A phenylalanine near the amino terminus of the target, the head-to-tail stopper, marks a hydrophobic patch bordered by arginines and a lysine. A 71-residue minibinder covers this site with its first and fourth helices and its carboxy-terminal tail.

Target sequence: MSMIDRFFVWPIIVERHLGGNARGKSFAVPDTSLKAKVTIGRELITDADGREVVTTARISLPVGTPRIPAESLVTLPDRFGGSKVRVVAEAVRDSGRPALPKFYRLDLS

Starting binder: DRLRRAVEEGAEIFEAYRRSPEAVARFGFELVPGGSPPQQIVDFVGRRFGLSDADRRALYELSEIMAPDDQ

Computed backbone of the complex, before any changes:
Amino acid sequence: MSMIDRFFVWPIIVERHLGGNARGKSFAVPDTSLKAKVTIGRELITDADGREVVTTARISLPVGTPRIPAESLVTLPDRFGGSKVRVVAEAVRDSGRPALPKFYRLDLS
Amino acid sequence: DRLRRAVEEGAEIFEAYRRSPEAVARFGFELVPGGSPPQQIVDFVGRRFGLSDADRRALYELSEIMAPDDQ
């Protein structure tokens, strides 16, 4: 448990993307076990296809969190609008310094 | 090591700040009105522990997690 874990307090619901076909996308059973730090704000990013996307939020989670790939859905708490948002990008944030904790970041649209 | 202590003290200052802006005084500084509280806290611990510019930037990234919740 890292020293920043005490800041991951907001429950979220995650439906991990499993794949897509002509009938639509499929998702795993909702995971309700996760807590995050939620930051609301617009940010312009470039997605994997080279298209610019304005994200509306980002969340931070413990580094050991099971992967939440792009296209997964995240339901934010009501105080943040309660919206179901799409994962645009995921990354482990690692400064490379042993003294600094790592964390798992999701950009949401 | 200096960076670990800076992160630990920074986290304590952010927790105190969540309770009230005045609570940070016990760490030996006061927030200046009109400035960014997260930036001021990182600047303080950076000076206190002699952090490099690169380490201060890394600490500032973590401050998004440690800052008070949005809303």

Nothing here is measured experimentally: the structures and the effects on binding are all computed predictions. Each mutant is made from, and compared with, the best design so far, called the incumbent.

## Mutant 1: position 66

Binder methionine 66, which rests on that phenylalanine, target Phe7, from helix 4, changes to tyrosine. Predicted affinity falls. The mutant has no reliably modelled position on the target, so its contacts are unknown, but a rigid ring may fit poorly where a flexible chain sat.

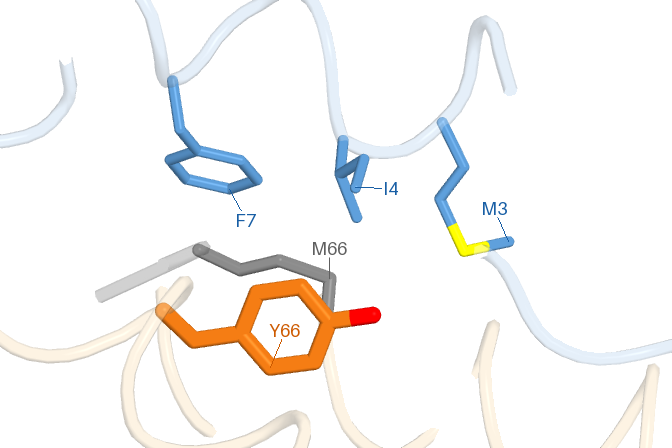
Methionine 66 (gray, the old side chain) to tyrosine (orange, the new), with target Met3, Ile4 and Phe7 in blue. These views use one predicted model apiece and draw its polar contacts as dashes; the text goes by what most predictions agree on, which may be fewer bonds.

## Mutant 2: position 12

In binder helix 1, glutamate 12 makes no consistent contact with the target and changes to tryptophan. Predicted affinity holds level. The tryptophan also fails to engage, which probably explains the result, although binder Glu15 slips off target Phe7.

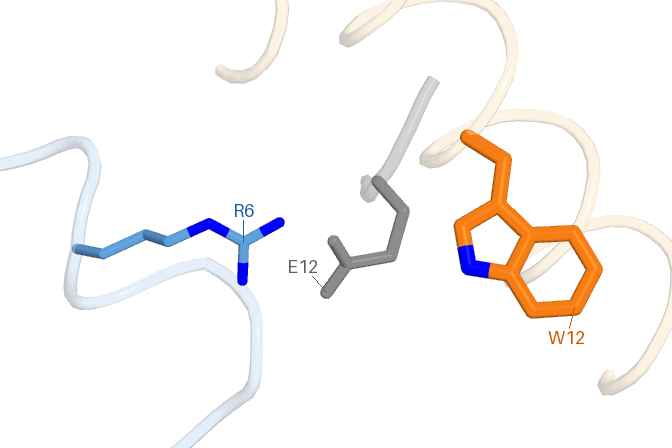
Glutamate 12 to tryptophan, with target Arg6.

## Mutant 3: positions 1, 8 and 66

The binder changes are aspartate 1 to alanine, glutamate 8 to arginine and methionine 66 to glycine. The first two residues graze target Ala99 and Met3, respectively, and the methionine meets Phe7. Predicted affinity falls, and the docking becomes uncertain. Glycine removes packing and tends to weaken helices, making it a plausible but unisolated cause.

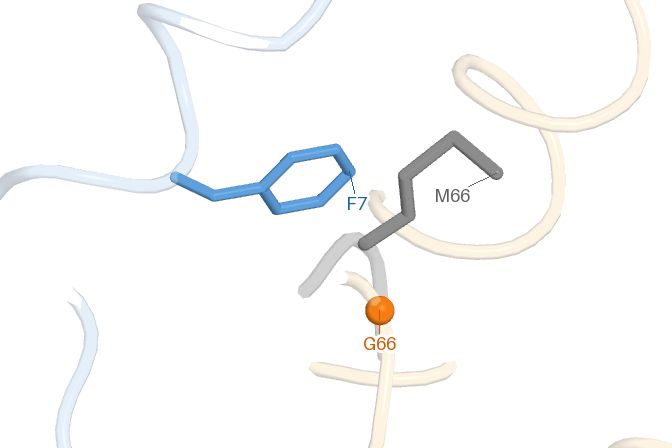
Methionine 66 to glycine, with target Phe7.

## Mutant 4: position 70

Aspartate 70 in the binder's tail, whose backbone hydrogen-bonds to target Arg79, changes to proline. Predicted affinity is about the same. Proline keeps that bond and adds contact with target Phe80, suggesting that the acidic side chain is dispensable.

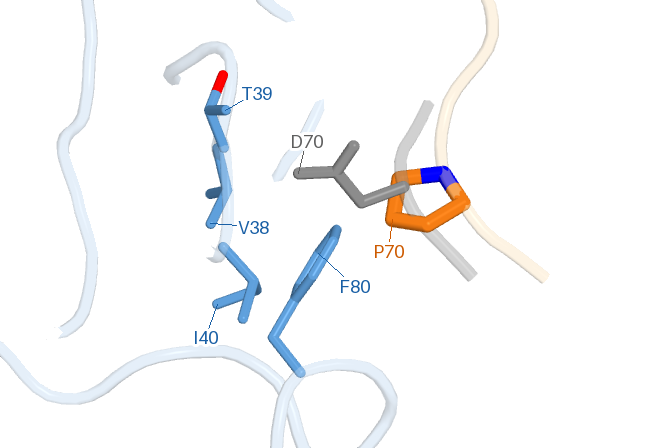
Aspartate 70 to proline, with target Val38, Thr39, Ile40 and Phe80.

## Mutant 5: positions 3 and 58

Binder leucine 3 changes to phenylalanine and alanine 58 to arginine. The leucine, in helix 1, lies against target Arg97, Ala99 and Leu100, while the alanine, in helix 4, skims Ser95 and Leu100. Predicted affinity falls sharply, and no dependable complex emerges. Either larger residue could crowd this target loop, and its Arg97 could repel the new arginine.

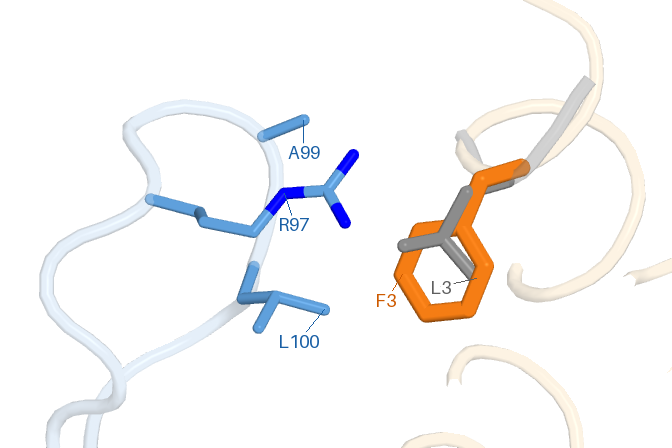
Leucine 3 to phenylalanine, with target Arg97, Ala99 and Leu100.

## Mutant 6: position 12

Binder glutamate 12, lacking a stable partner, changes to arginine. The charge reversal leaves predicted affinity essentially unchanged. Arginine finds no partner either, so the position seems tolerant. Elsewhere, binder Glu15 leaves target Phe7, and binder Glu64 loses its salt bridge to target Arg105.

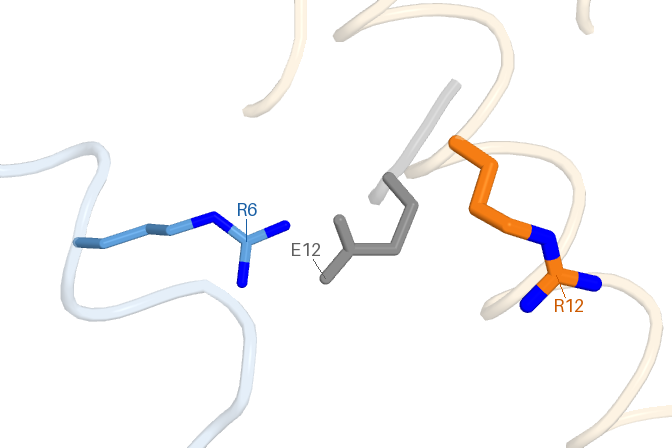
Glutamate 12 to arginine, with target Arg6.

## Mutant 7: positions 15 and 70

Binder glutamate 15 changes to leucine and aspartate 70 to asparagine. The glutamate, in helix 1, touches target Phe7 and forms a salt bridge with Arg6; the aspartate's backbone bonds to target Arg79. Predicted affinity rises, and this mutant replaces the starting design as the incumbent.

Leu15 gives up the salt bridge but still covers target Arg6 and Phe7, while Asn70 contacts target Ile40 and hydrogen-bonds to its backbone. Binder Ala54 and Ala58 also engage target Arg97. Leucine plausibly suits the aromatic ring better than a carboxylate does, although either change could supply the gain.

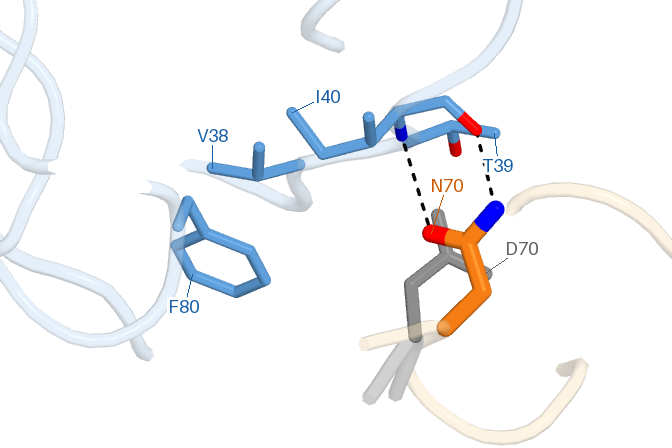
Aspartate 70 to asparagine, with target Val38, Thr39, Ile40 and Phe80.

## Mutant 8: position 66

Binder methionine 66, against target Phe7, changes to leucine. Predicted affinity falls steeply. Leucine still reaches Phe7, but hydrogen bonds to target Arg97 and Thr39 disappear elsewhere. Its branched shape may seat the helix less well, though the contacts do not fully explain so large a loss.

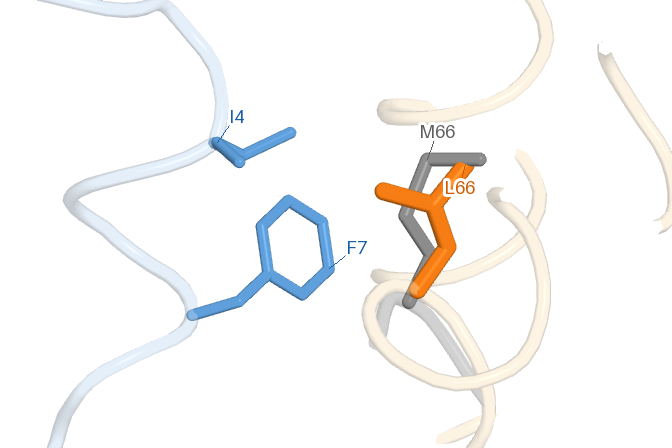
Methionine 66 to leucine, with target Ile4 and Phe7.

## Mutant 9: positions 8 and 71

Binder glutamate 8, which brushes target Met3, changes to methionine, and the terminal glutamine 71, which lies on target Phe80, changes to tryptophan. The result is a fall in predicted affinity. Met8 settles against target Met3, but Trp71 leaves Phe80 and only grazes Ile40, and binder Arg18 comes off target Phe7. These losses may outweigh the added packing; neither change is tested alone.

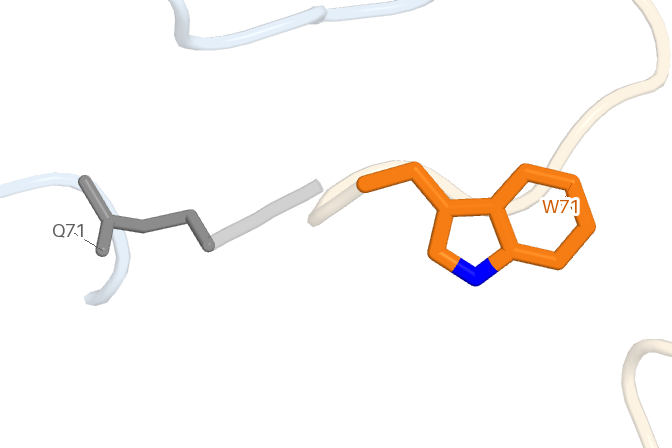
Glutamine 71 to tryptophan, with the old binder overlaid on the new pose and no target residue near enough to draw.

## Mutant 10: position 71

Binder glutamine 71, on target Phe80, changes to arginine. Predicted affinity scarcely moves. The arginine makes only glancing contact with target Arg79, which suggests that packing on Phe80 from this position contributes little.

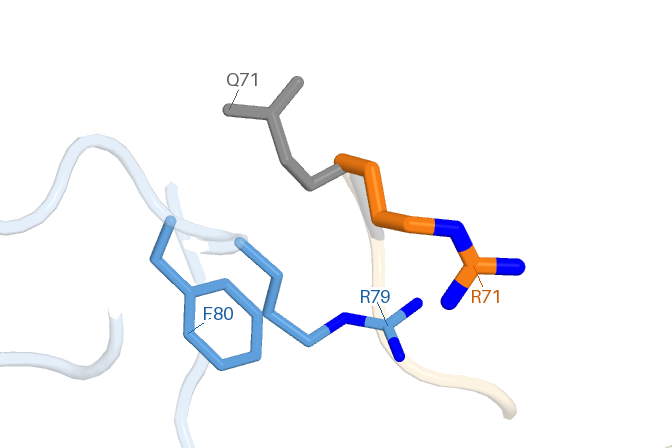
Glutamine 71 to arginine, with target Arg79 and Phe80.

## Mutant 11: position 7

Valine 7 in binder helix 1 contacts target Met3 and Leu100 and changes to isoleucine. Predicted affinity falls. Isoleucine additionally reaches target Pro101, but binder Ala54 and Ala58 lose their hold on target Arg97. The extra bulk may wedge that loop away from helix 4.

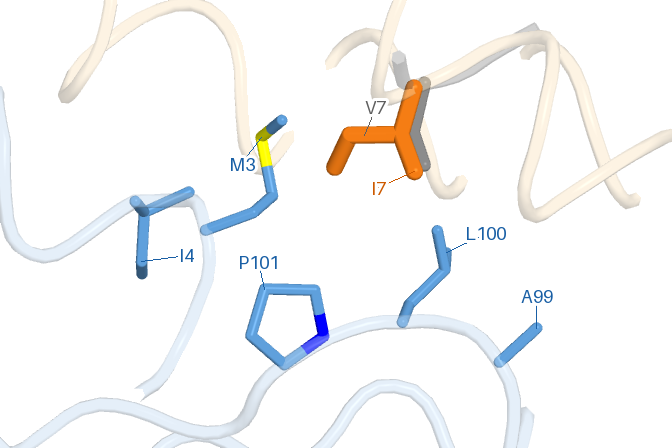
Valine 7 to isoleucine, with target Met3, Leu100 and Pro101.

## Mutant 12: position 69

Aspartate 69 in the binder's tail changes to serine. On the target, the aspartate pairs with Lys37, hydrogen-bonds to Trp10 and leans on Trp10 and Phe80. Predicted affinity stays level. Serine keeps the Trp10 bond and Phe80 contact, and a new hydrogen bond to the backbone of target Val38 may offset the lost salt bridge.

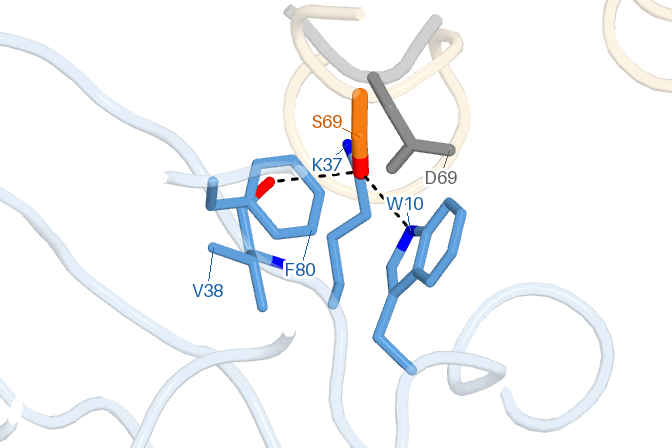
Aspartate 69 to serine, with target Trp10, Lys37, Val38 and Phe80.

## Mutant 13: position 55

In binder helix 4, aspartate 55 lies against target Arg97 in a salt bridge and changes to glutamate. There is no clear shift in predicted affinity. Packing around Arg97 loosens but the bridge survives, so either acid appears to serve.

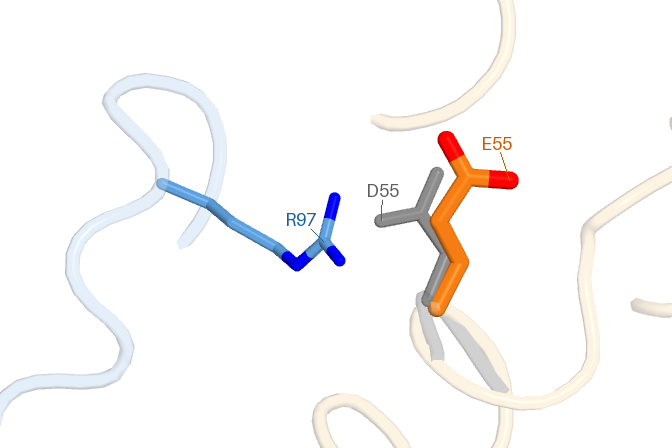
Aspartate 55 to glutamate, with target Arg97.

## Mutant 14: position 54

Binder alanine 54, hydrogen-bonded through its backbone to target Arg97, changes to tyrosine. Predicted affinity remains about the same. Tyrosine rests on Arg97 and bonds to the backbone of target Ser95, but the original bond is lost, apparently an even trade. Mutant 7 remains the incumbent.

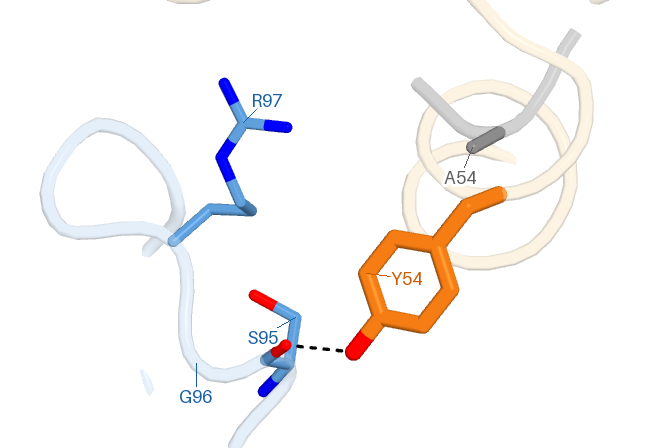
Alanine 54 to tyrosine, with target Ser95, Gly96 and Arg97.

## Mutant 15: position 65

Isoleucine 65 in binder helix 4 changes to valine. The isoleucine sits among target Ile4, Phe7, Phe8, Ser60 and Phe103, with a backbone bond to Lys37. Predicted affinity rises, giving a new incumbent.

Valine retains only Ile4, Phe8 and Phe103, but binder Glu8, Phe14 and Glu64 gain contact with target Met3, Phe7 and Phe103, respectively. A smaller central residue may let both helices settle closer.

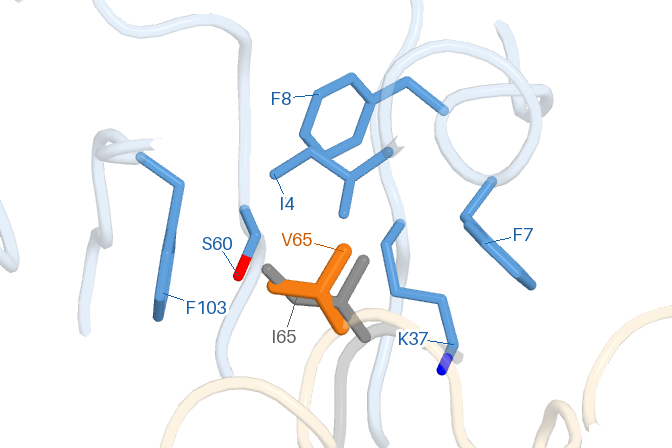
Isoleucine 65 to valine, with target Ile4, Phe7, Phe8 and Phe103.

## Mutant 16: position 7

Binder valine 7, touching target Met3 and Leu100, changes to alanine. Predicted affinity rises, and the change is carried forward. Alanine contacts only Met3, while binder Glu64 gains a salt bridge to target Arg93. Together with the isoleucine result, this suggests that space at position 7 is limited.

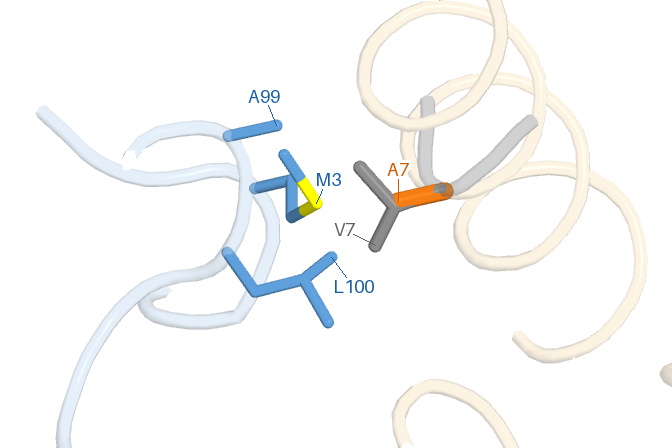
Valine 7 to alanine, with target Met3, Ala99 and Leu100.

## Mutant 17: positions 3, 61 and 64

Binder leucine 3 changes to lysine, glutamate 61 to isoleucine and glutamate 64 to leucine. Leu3 lies on target Arg97, Ala99 and Leu100. From helix 4, Glu61 pairs with target Arg93, and Glu64 with target Arg58, Arg93 and Arg105. A large fall in predicted affinity follows, and the binder cannot be placed reliably. Stripping the arginines of their acidic partners and putting lysine beside Arg97 are both plausible causes that this mutant cannot separate.

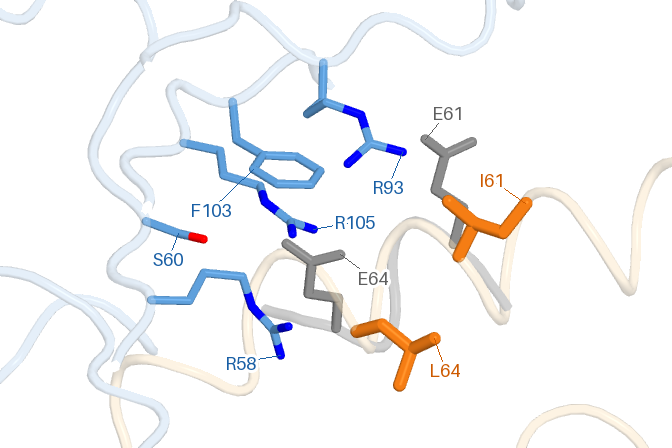
Glutamate 64 to leucine and glutamate 61 to isoleucine, overlaid on the earlier design's pose, with target Arg58, Arg93, Phe103 and Arg105.

## Mutant 18: positions 18, 61 and 67

Binder arginine 18 changes to histidine, glutamate 61 to glutamine and alanine 67 to glycine. On the target, the arginine skims Arg6, Phe7 and Val9, the glutamate pairs with Arg93, and the alanine's backbone bonds to Lys37. Predicted affinity rises, and the mutant becomes the incumbent.

His18 rests on target Phe7, and Gly67 keeps the Lys37 bond. Gln61 contacts target Arg93, Ser95 and Phe103 and hydrogen-bonds to the Ser95 backbone. Binder Asp69 moves from target Trp10 to Ile40 and Phe80, and binder Glu64 loses its salt bridge to target Arg58. Better cover of Phe7, the glutamine's bond or a more flexible tail could each contribute.

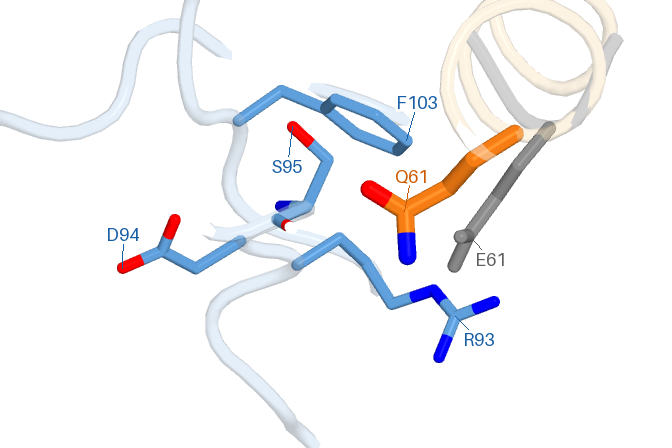
Glutamate 61 to glutamine, with target Arg93, Asp94, Ser95 and Phe103.

## The resulting design

Mutant 18 is the best design overall, with a confidently modelled interface and predicted affinity far above that of the start. It carries Ala7, Leu15, His18, Gln61, Val65, Gly67 and Asn70.

Final binder: DRLRRAAEEGAEIFLAYHRSPEAVARFGFELVPGGSPPQQIVDFVGRRFGLSDADRRALYQLSEVMGPDNQ

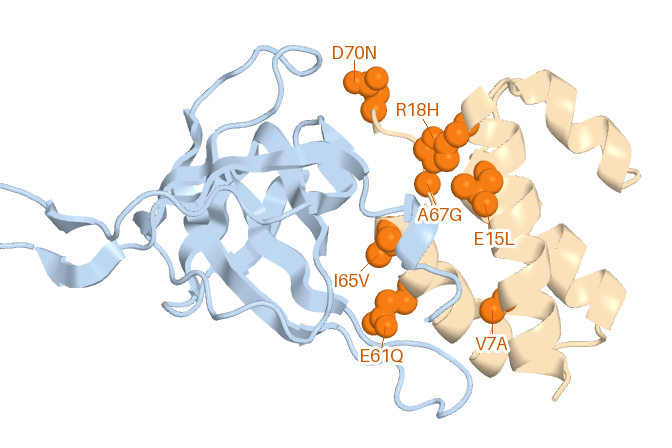
The final complex, with the target pale blue, the binder pale orange and side chains that differ from the start as orange spheres.

The predictions favor a closely fitted nonpolar center over target Met3, Ile4, Phe7, Phe8 and Phe103. On the binder, that means alanine at 7, valine at 65 and methionine at 66, each supported by single changes. Binder Leu15 and His18 help cover target Phe7, and binder Leu3 holds the loop around target Leu100, although the evidence for these comes from combined changes.

At the basic rim, the favored design keeps an acid at 55 for target Arg97 and at 64 for target Arg93 and Arg105, while accepting neutral glutamine at 61. Its tail engages target Lys37 and Ile40 largely through backbone bonds, and binder positions 12, 54 and 69 to 71 tolerate some variation. The predictions argue against extra bulk at 7 or 65 and against replacing Met66. Less certainly, they disfavor large or positive residues at 3 and 58 and hydrophobic replacement of both 61 and 64.